The target was a thioesterase from Gammaproteobacteria.

Target sequence: MPKVQIELPDNFTFSTELDVLIQHINRANHLANEHLIALLNEARTRYCEALKTAGADIDFRQFINADLAVVYQSEAKYGERLCIQVHAQDFSRYGCDFVYRVTEIQSGRPVAIAKTAMLQFDYENQKLAPVDADFAANFQRL

Starting antibody Fv, numbered sequentially along each chain: VH: QVQLVQSGAEVKKPGASVKVSCKAFGYTFTKYWMHWVRQAPGQGLEWVGWINLYYGITRYAQKFQGRVTMTRDTSISTAYMELSRLRSDDTAVYYCARQPPKEPDALDSWGQGTMVTVSS VL: DIQMTQSPSSVSASVGDRVTIACQASQYIYSQLNWYQQRPGKAPQLLIYKASTLHSGVPSRFSGSGSGTDFTLTINSLQPEDFATYYCQQDFGDDSTFGGGTKLEIK

Folding the sequences together gives this model.
Amino acid sequence: MPKVQIELPDNFTFSTELDVLIQHINRANHLANEHLIALLNEARTRYCEALKTAGADIDFRQFINADLAVVYQSEAKYGERLCIQVHAQDFSRYGCDFVYRVTEIQSGRPVAIAKTAMLQFDYENQKLAPVDADFAANFQRL
Amino acid sequence: QVQLVQSGAEVKKPGASVKVSCKAFGYTFTKYWMHWVRQAPGQGLEWVGWINLYYGITRYAQKFQGRVTMTRDTSISTAYMELSRLRSDDTAVYYCARQPPKEPDALDSWGQGTMVTVSS
Amino acid sequence: DIQMTQSPSSVSASVGDRVTIACQASQYIYSQLNWYQQRPGKAPQLLIYKASTLHSGVPSRFSGSGSGTDFTLTINSLQPEDFATYYCQQDFGDDSTFGGGTKLEIK
């Protein structure tokens, strides 16, 4: 069966750091899979805020996460600090993908890679809404 | 005031290539998406693909993958579609059509069409 | 690929009649459905977008309805200029597809 494959960029334009806290730990004393996703959501939120502060002309409240793929590479433990890098790529009519690389800061150990589709959605009309053709320029501000 | 003007009719032999042009007037060319749609004689509309006019990023319908190339020249507000290894069932009228990012966010302006005839 | 099944393939009607054309998507597409009118020898023209929103300049006798997978174009009180071919288009996928068309002919 094919495994999930995620194409990563040569360089990420944004990174943030997050602690693995006791509330993230499963009964096997590792960062739970669903809590990794919660950390990705936090990193995405920080990325979007950094873009807005840098002058991006995007209302991120009008975007949905249309999919999610995660490749778990190693387990993280309580007290570890993770670097989560985020990058926008694969631009299309309705938006783009965000890709993520998660590493443990002290060792550089790969923890996970992930991808979400970020699509503009018109909630009033219940449909996808096209972005401007120059939409990707907003992500060059970082 | 929006207008898309396409190049003239073409007659080609099987195995040849054709390149159709679509020049845009009356709007900011690079902020829009351009689609190509074809129609064989007596048949319906068939989507060929789209091009992002700002970056030149493309998406093609699966049946045309490997035979179609869409490009643009932003300095003259012109989009192009090239179809290679032509065969008789590629005989059709080829349309360009723009898609605005805002309302109407559909194919709101169409070129007049370019007849491409492939015959031996 | 999202398949669009349009029915009927043709219909004969008289001026003043009400005509209904159906379009069905092979998967859920929300309201990502557009309708186009093509008169003989002419390029298609946008008629309705977002399933039910009339394009600027389109007469109110045209209406669209539906969401999800089943969509309908209705023409009330047909006029001579309405005899044309009508196409639905799904625009939900990054790939787009058209229905097979419905030719509306004068009886």

Every structure and every verdict on binding here came from computation, with no experimental measurement behind it.

The first mutant changed Y to A at VH position 55, in CDR-H2. The tyrosine had rested against target D134 and A136 and hydrogen-bonded to the backbone of A137. By the score, the mutant was far superior to the start and became the reference, the design on which further mutations were made. The alanine only grazed target A133, and VH N52 gained packing there. VH K31 lost its backbone hydrogen bond and salt bridge to the target, and VH W33 lost a hydrogen bond. The bulky ring may have hindered the overall fit, though the contacts alone did not explain so large a gain.

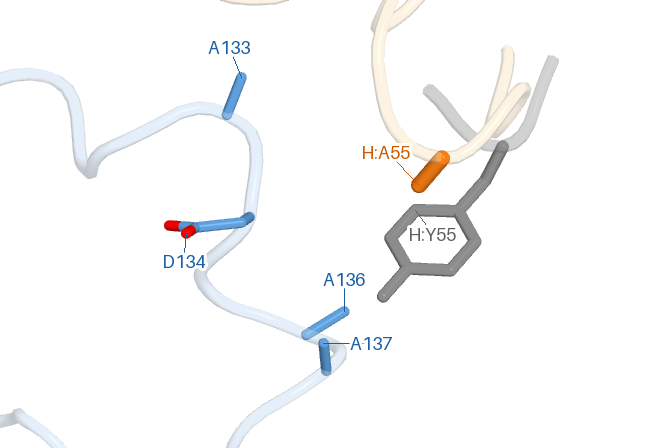
Y to A at VH position 55, with the old side chain in gray, the new one in orange, and target A133, D134, A136 and A137 in blue. Only one of the repeated predictions is pictured each time, with dashes for its possible hydrogen bonds; the description keeps to bonds found in a majority of the models.

Next came Y to V at VL position 30, where the CDR-L1 tyrosine lay against target F121 and Q126. This mutant scored as inferior to the reference. Valine kept the contact with Q126 but lost F121, while VH W33 shifted its packing. A short, branched side chain probably could not reach the target's aromatic ring.

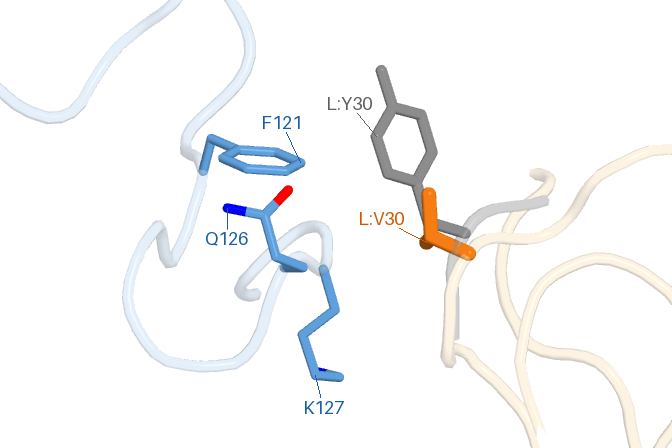
Y to V at VL position 30, beside target F121, Q126 and K127.

In CDR-H3, D to I at VH position 105 replaced an aspartate that formed a salt bridge with target K127 and touched P130. The result was far inferior by the score. No reliable pose emerged, so the new contacts were unknown. Leaving the target's lysine without its charged partner was a plausible cause.

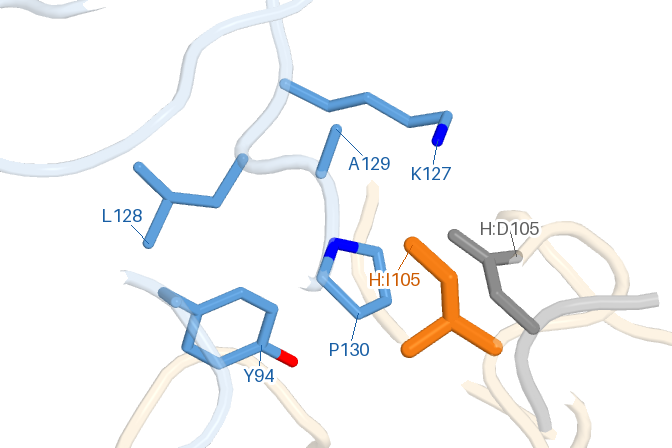
D to I at VH position 105, with target Y94, K127, L128, A129 and P130.

The mutation D to L at VL position 91 altered a CDR-L3 residue that made a salt bridge with target R93 and hydrogen-bonded to Y94 through both side chain and backbone. Against the reference, it proved far inferior. Of those interactions, leucine retained only the backbone bond. VH D105 picked up a hydrogen bond to target Y94, but VL Y30 and K50 lost packing on target Q126 and N125, respectively. A hydrocarbon side chain seemed a poor match for this polar spot.

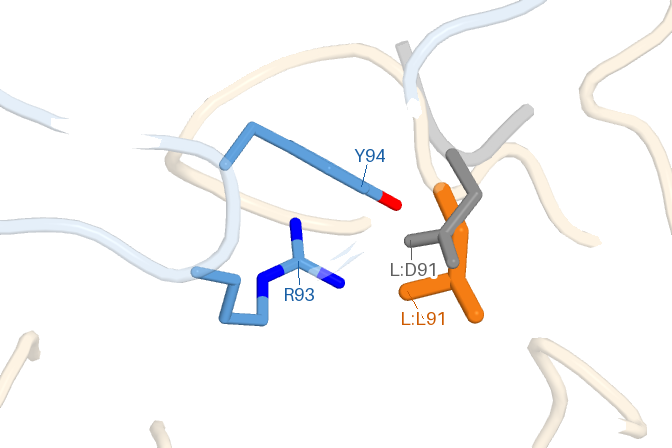
D to L at VL position 91, next to target R93 and Y94.

Another mutant took D to W at VL position 91, again replacing the aspartate that engaged target R93 and Y94. It too was far inferior by the score, and the complex could not be modelled with confidence. The ring's bulk may have added trouble, but the simplest reading of both substitutions was that the site favored a small, acidic side chain.

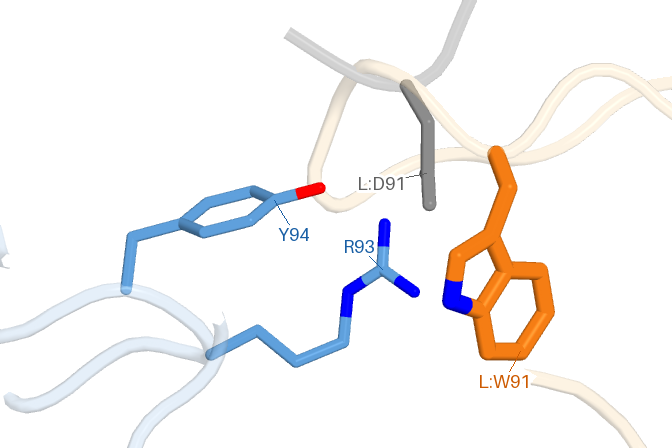
D to W at VL position 91, next to target R93 and Y94.

Back in CDR-L1, Q to E at VL position 32 changed a glutamine that hydrogen-bonded to target Y94 and the backbone of L128, while nestling against K127 and L128. The score rated this mutant far inferior. Its placement on the target was uncertain. Glutamate has nearly the shape of glutamine, but its charged side chain cannot donate a hydrogen bond, which the target backbone may have required.

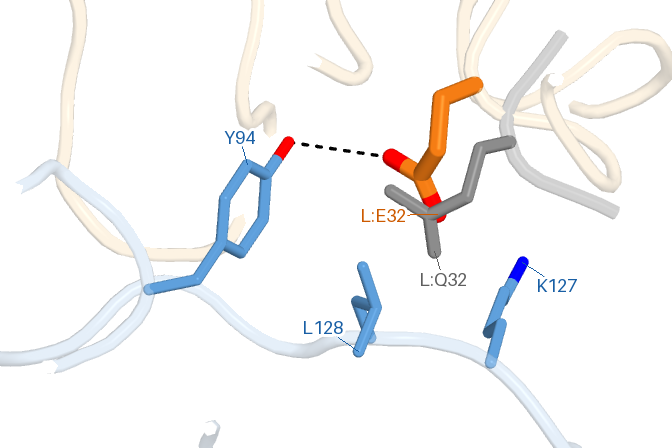
Q to E at VL position 32, among target Y94, K127 and L128.

The same exchange was made in CDR-H3, with Q to E at VH position 99, where glutamine hydrogen-bonded to target R93. This mutant came out far inferior to the reference and yielded no trustworthy pose. An acid beside an arginine might have looked attractive, but R93 already had a partner in VL D91. A second negative charge may have cost more to bury than it returned.

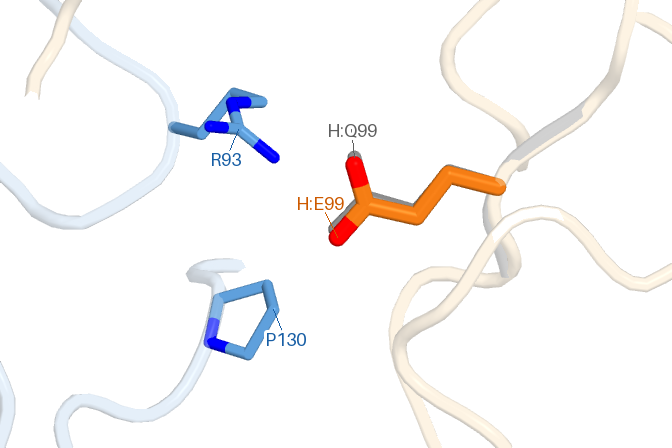
Q to E at VH position 99, overlaid on the reference pose with target R93 and P130.

The mutation K to F at VH position 31 fell in CDR-H1, where the reference's lysine only brushed target A133. By the score, it was inferior. Phenylalanine made the same faint contact, although hydrogen bonds appeared from VH R59 to the backbone of target F91 and from VL Q32 to target K127. The contacts offered no clear explanation; perhaps the hydrophobic ring was left exposed to solvent.

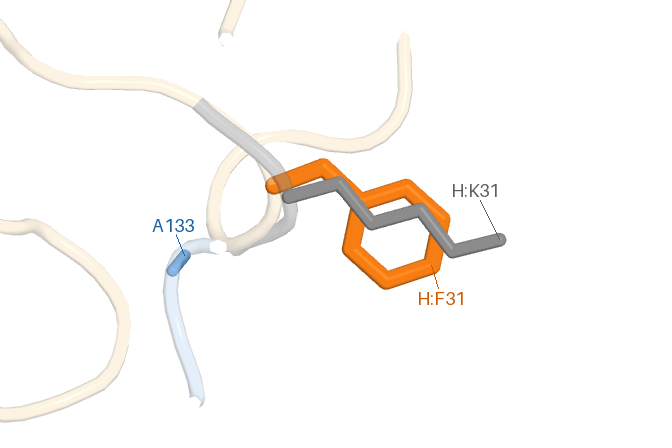
K to F at VH position 31, near target A133.

In CDR-H2, Y to K at VH position 54 replaced a ring that leaned on target A133 and D134. The mutant was inferior to the reference. Yet lysine kept both contacts and added a salt bridge to D134, and VL Q32 gained a hydrogen bond to target K127. Ion pairs near solvent often contribute little, and this one may not have made up for the loss of a broad, rigid ring.

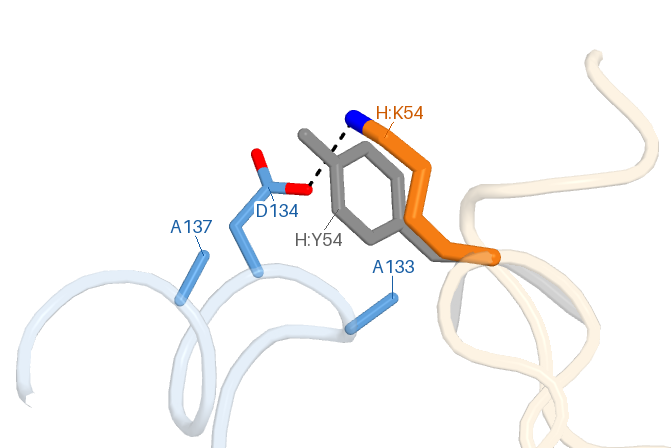
Y to K at VH position 54, with target A133, D134 and A137.

Then came Y to R at VH position 54, removing the same tyrosine from target A133 and D134. Again the score was inferior. Arginine packed against A133 and formed a salt bridge with D134. Taken together, the two basic residues suggested that aromatic packing was worth more here than charge pairing.

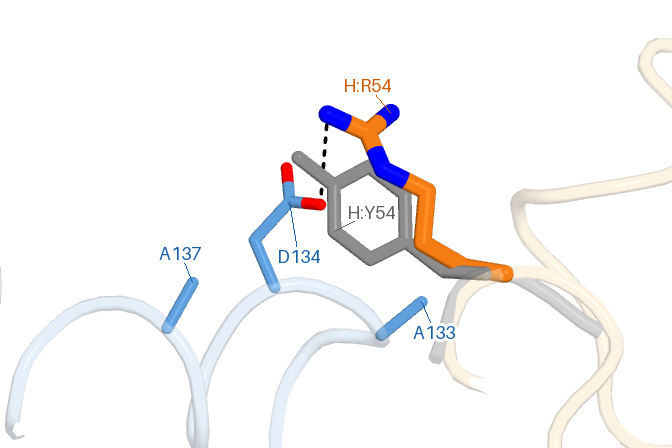
Y to R at VH position 54, with target A133, D134 and A137.

The next mutant carried P to L at VH position 101, a CDR-H3 proline that skimmed target P130, V131 and D132. It scored as inferior. Leucine made only glancing contact with those residues and A133. VH N52 lost its packing on target A133, while VH R59 gained a hydrogen bond to the backbone of target F91. Proline's value may have lain in holding the loop's shape.

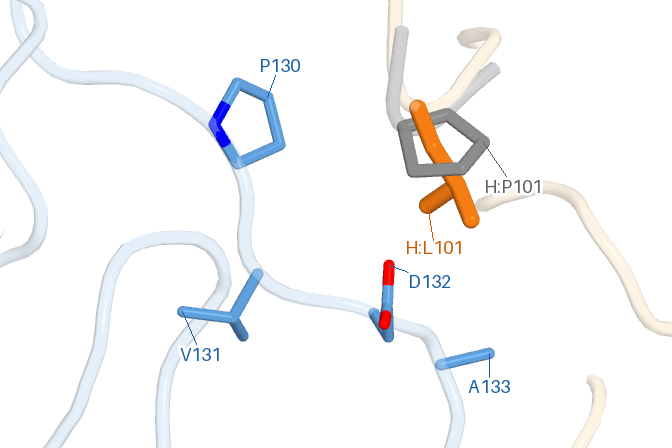
P to L at VH position 101, alongside target P130, V131, D132 and A133.

With W to A at VH position 50, the mutation fell on a CDR-H2 tryptophan that pressed against target S92 and R93. The outcome was inferior by the score. Alanine had no consistent contact with the target, and VH N52 again lost its packing. VH R59 now touched target S92 and hydrogen-bonded to the backbones of D90 and F91, but this apparently did not replace the surface that the large ring had covered.

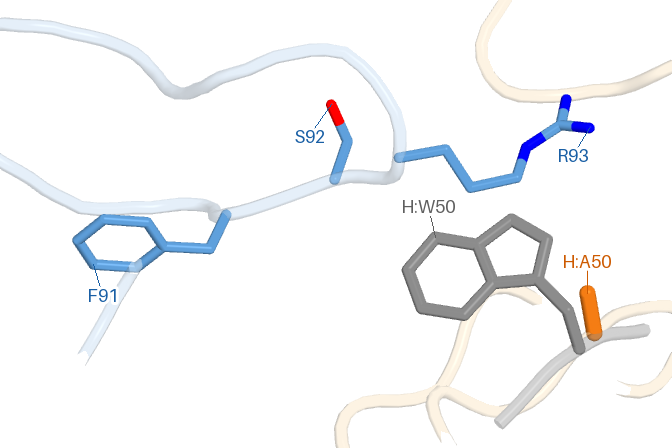
W to A at VH position 50, facing target F91, S92 and R93.

The mutation Q to N at VL position 32 revisited the glutamine that contacted target Y94, K127 and L128. This mutant was superior by the score and became the new reference. Asparagine gave up the hydrogen bond to Y94 but kept the packing on K127 and L128 and the bond to the L128 backbone. Unlike glutamate, it preserved a neutral amide, and its shorter reach may have fitted the target strand more comfortably.

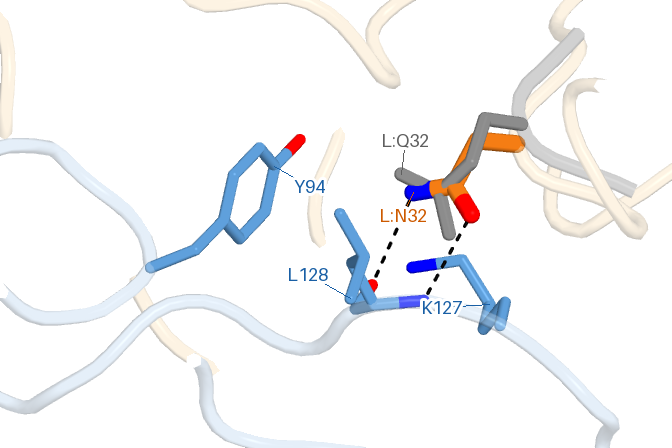
Q to N at VL position 32, among target Y94, K127 and L128.

On that background, T to N at VH position 30 changed a CDR-H1 threonine that scarcely reached target A133. The score was essentially unchanged, and the reference stayed in place. Asparagine made equally slight contact, as might be expected at the fringe of an interface.

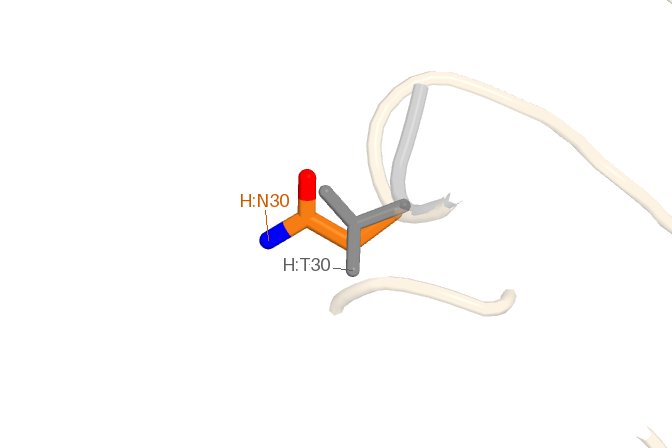
T to N at VH position 30, with no target residue close enough to be drawn.

The best design overall combined Y to A at VH position 55 with Q to N at VL position 32. It was far superior to the start by the score, and its interface was predicted with moderate confidence.

Final sequence: VH: QVQLVQSGAEVKKPGASVKVSCKAFGYTFTKYWMHWVRQAPGQGLEWVGWINLYAGITRYAQKFQGRVTMTRDTSISTAYMELSRLRSDDTAVYYCARQPPKEPDALDSWGQGTMVTVSS VL: DIQMTQSPSSVSASVGDRVTIACQASQYIYSNLNWYQQRPGKAPQLLIYKASTLHSGVPSRFSGSGSGTDFTLTINSLQPEDFATYYCQQDFGDDSTFGGGTKLEIK

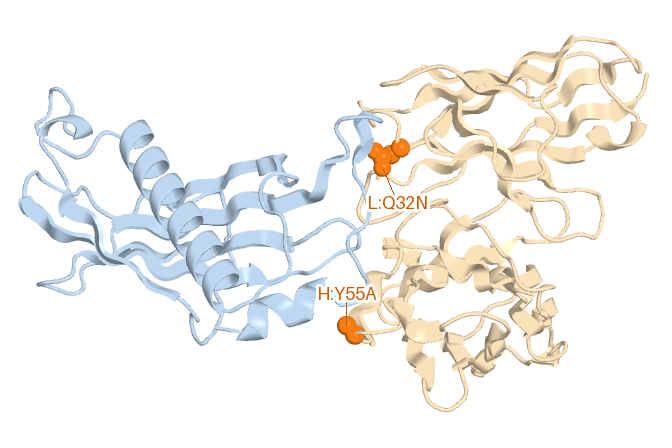
The final complex, with the target in pale blue, the antibody in pale orange and the side chains that differ from the start as orange spheres.

The predictions favored a binder that surrounded target R93 and followed the stretch from N125 to D134. Around R93, that meant ring side chains at VH W33, H35 and W50, of which only W50 was varied, and a neutral amide at VH 99. Aspartate was preferred at VL 91, although only its backbone bond to target Y94 persisted in the final model. Along the second stretch, the preferences were an acid at VH 105 facing target K127, a short amide at VL 32, and tyrosines at VL 30 and VH 54, supported by proline at VH 101 and a small residue at VH 55.

The predictions argued against making either aspartate hydrophobic, turning the interface glutamines into acids, trimming the rings at VL 30 or VH 50, or placing phenylalanine at VH 31. They also disfavored trading the tyrosine at VH 54 for a positive charge, even when a new salt bridge formed.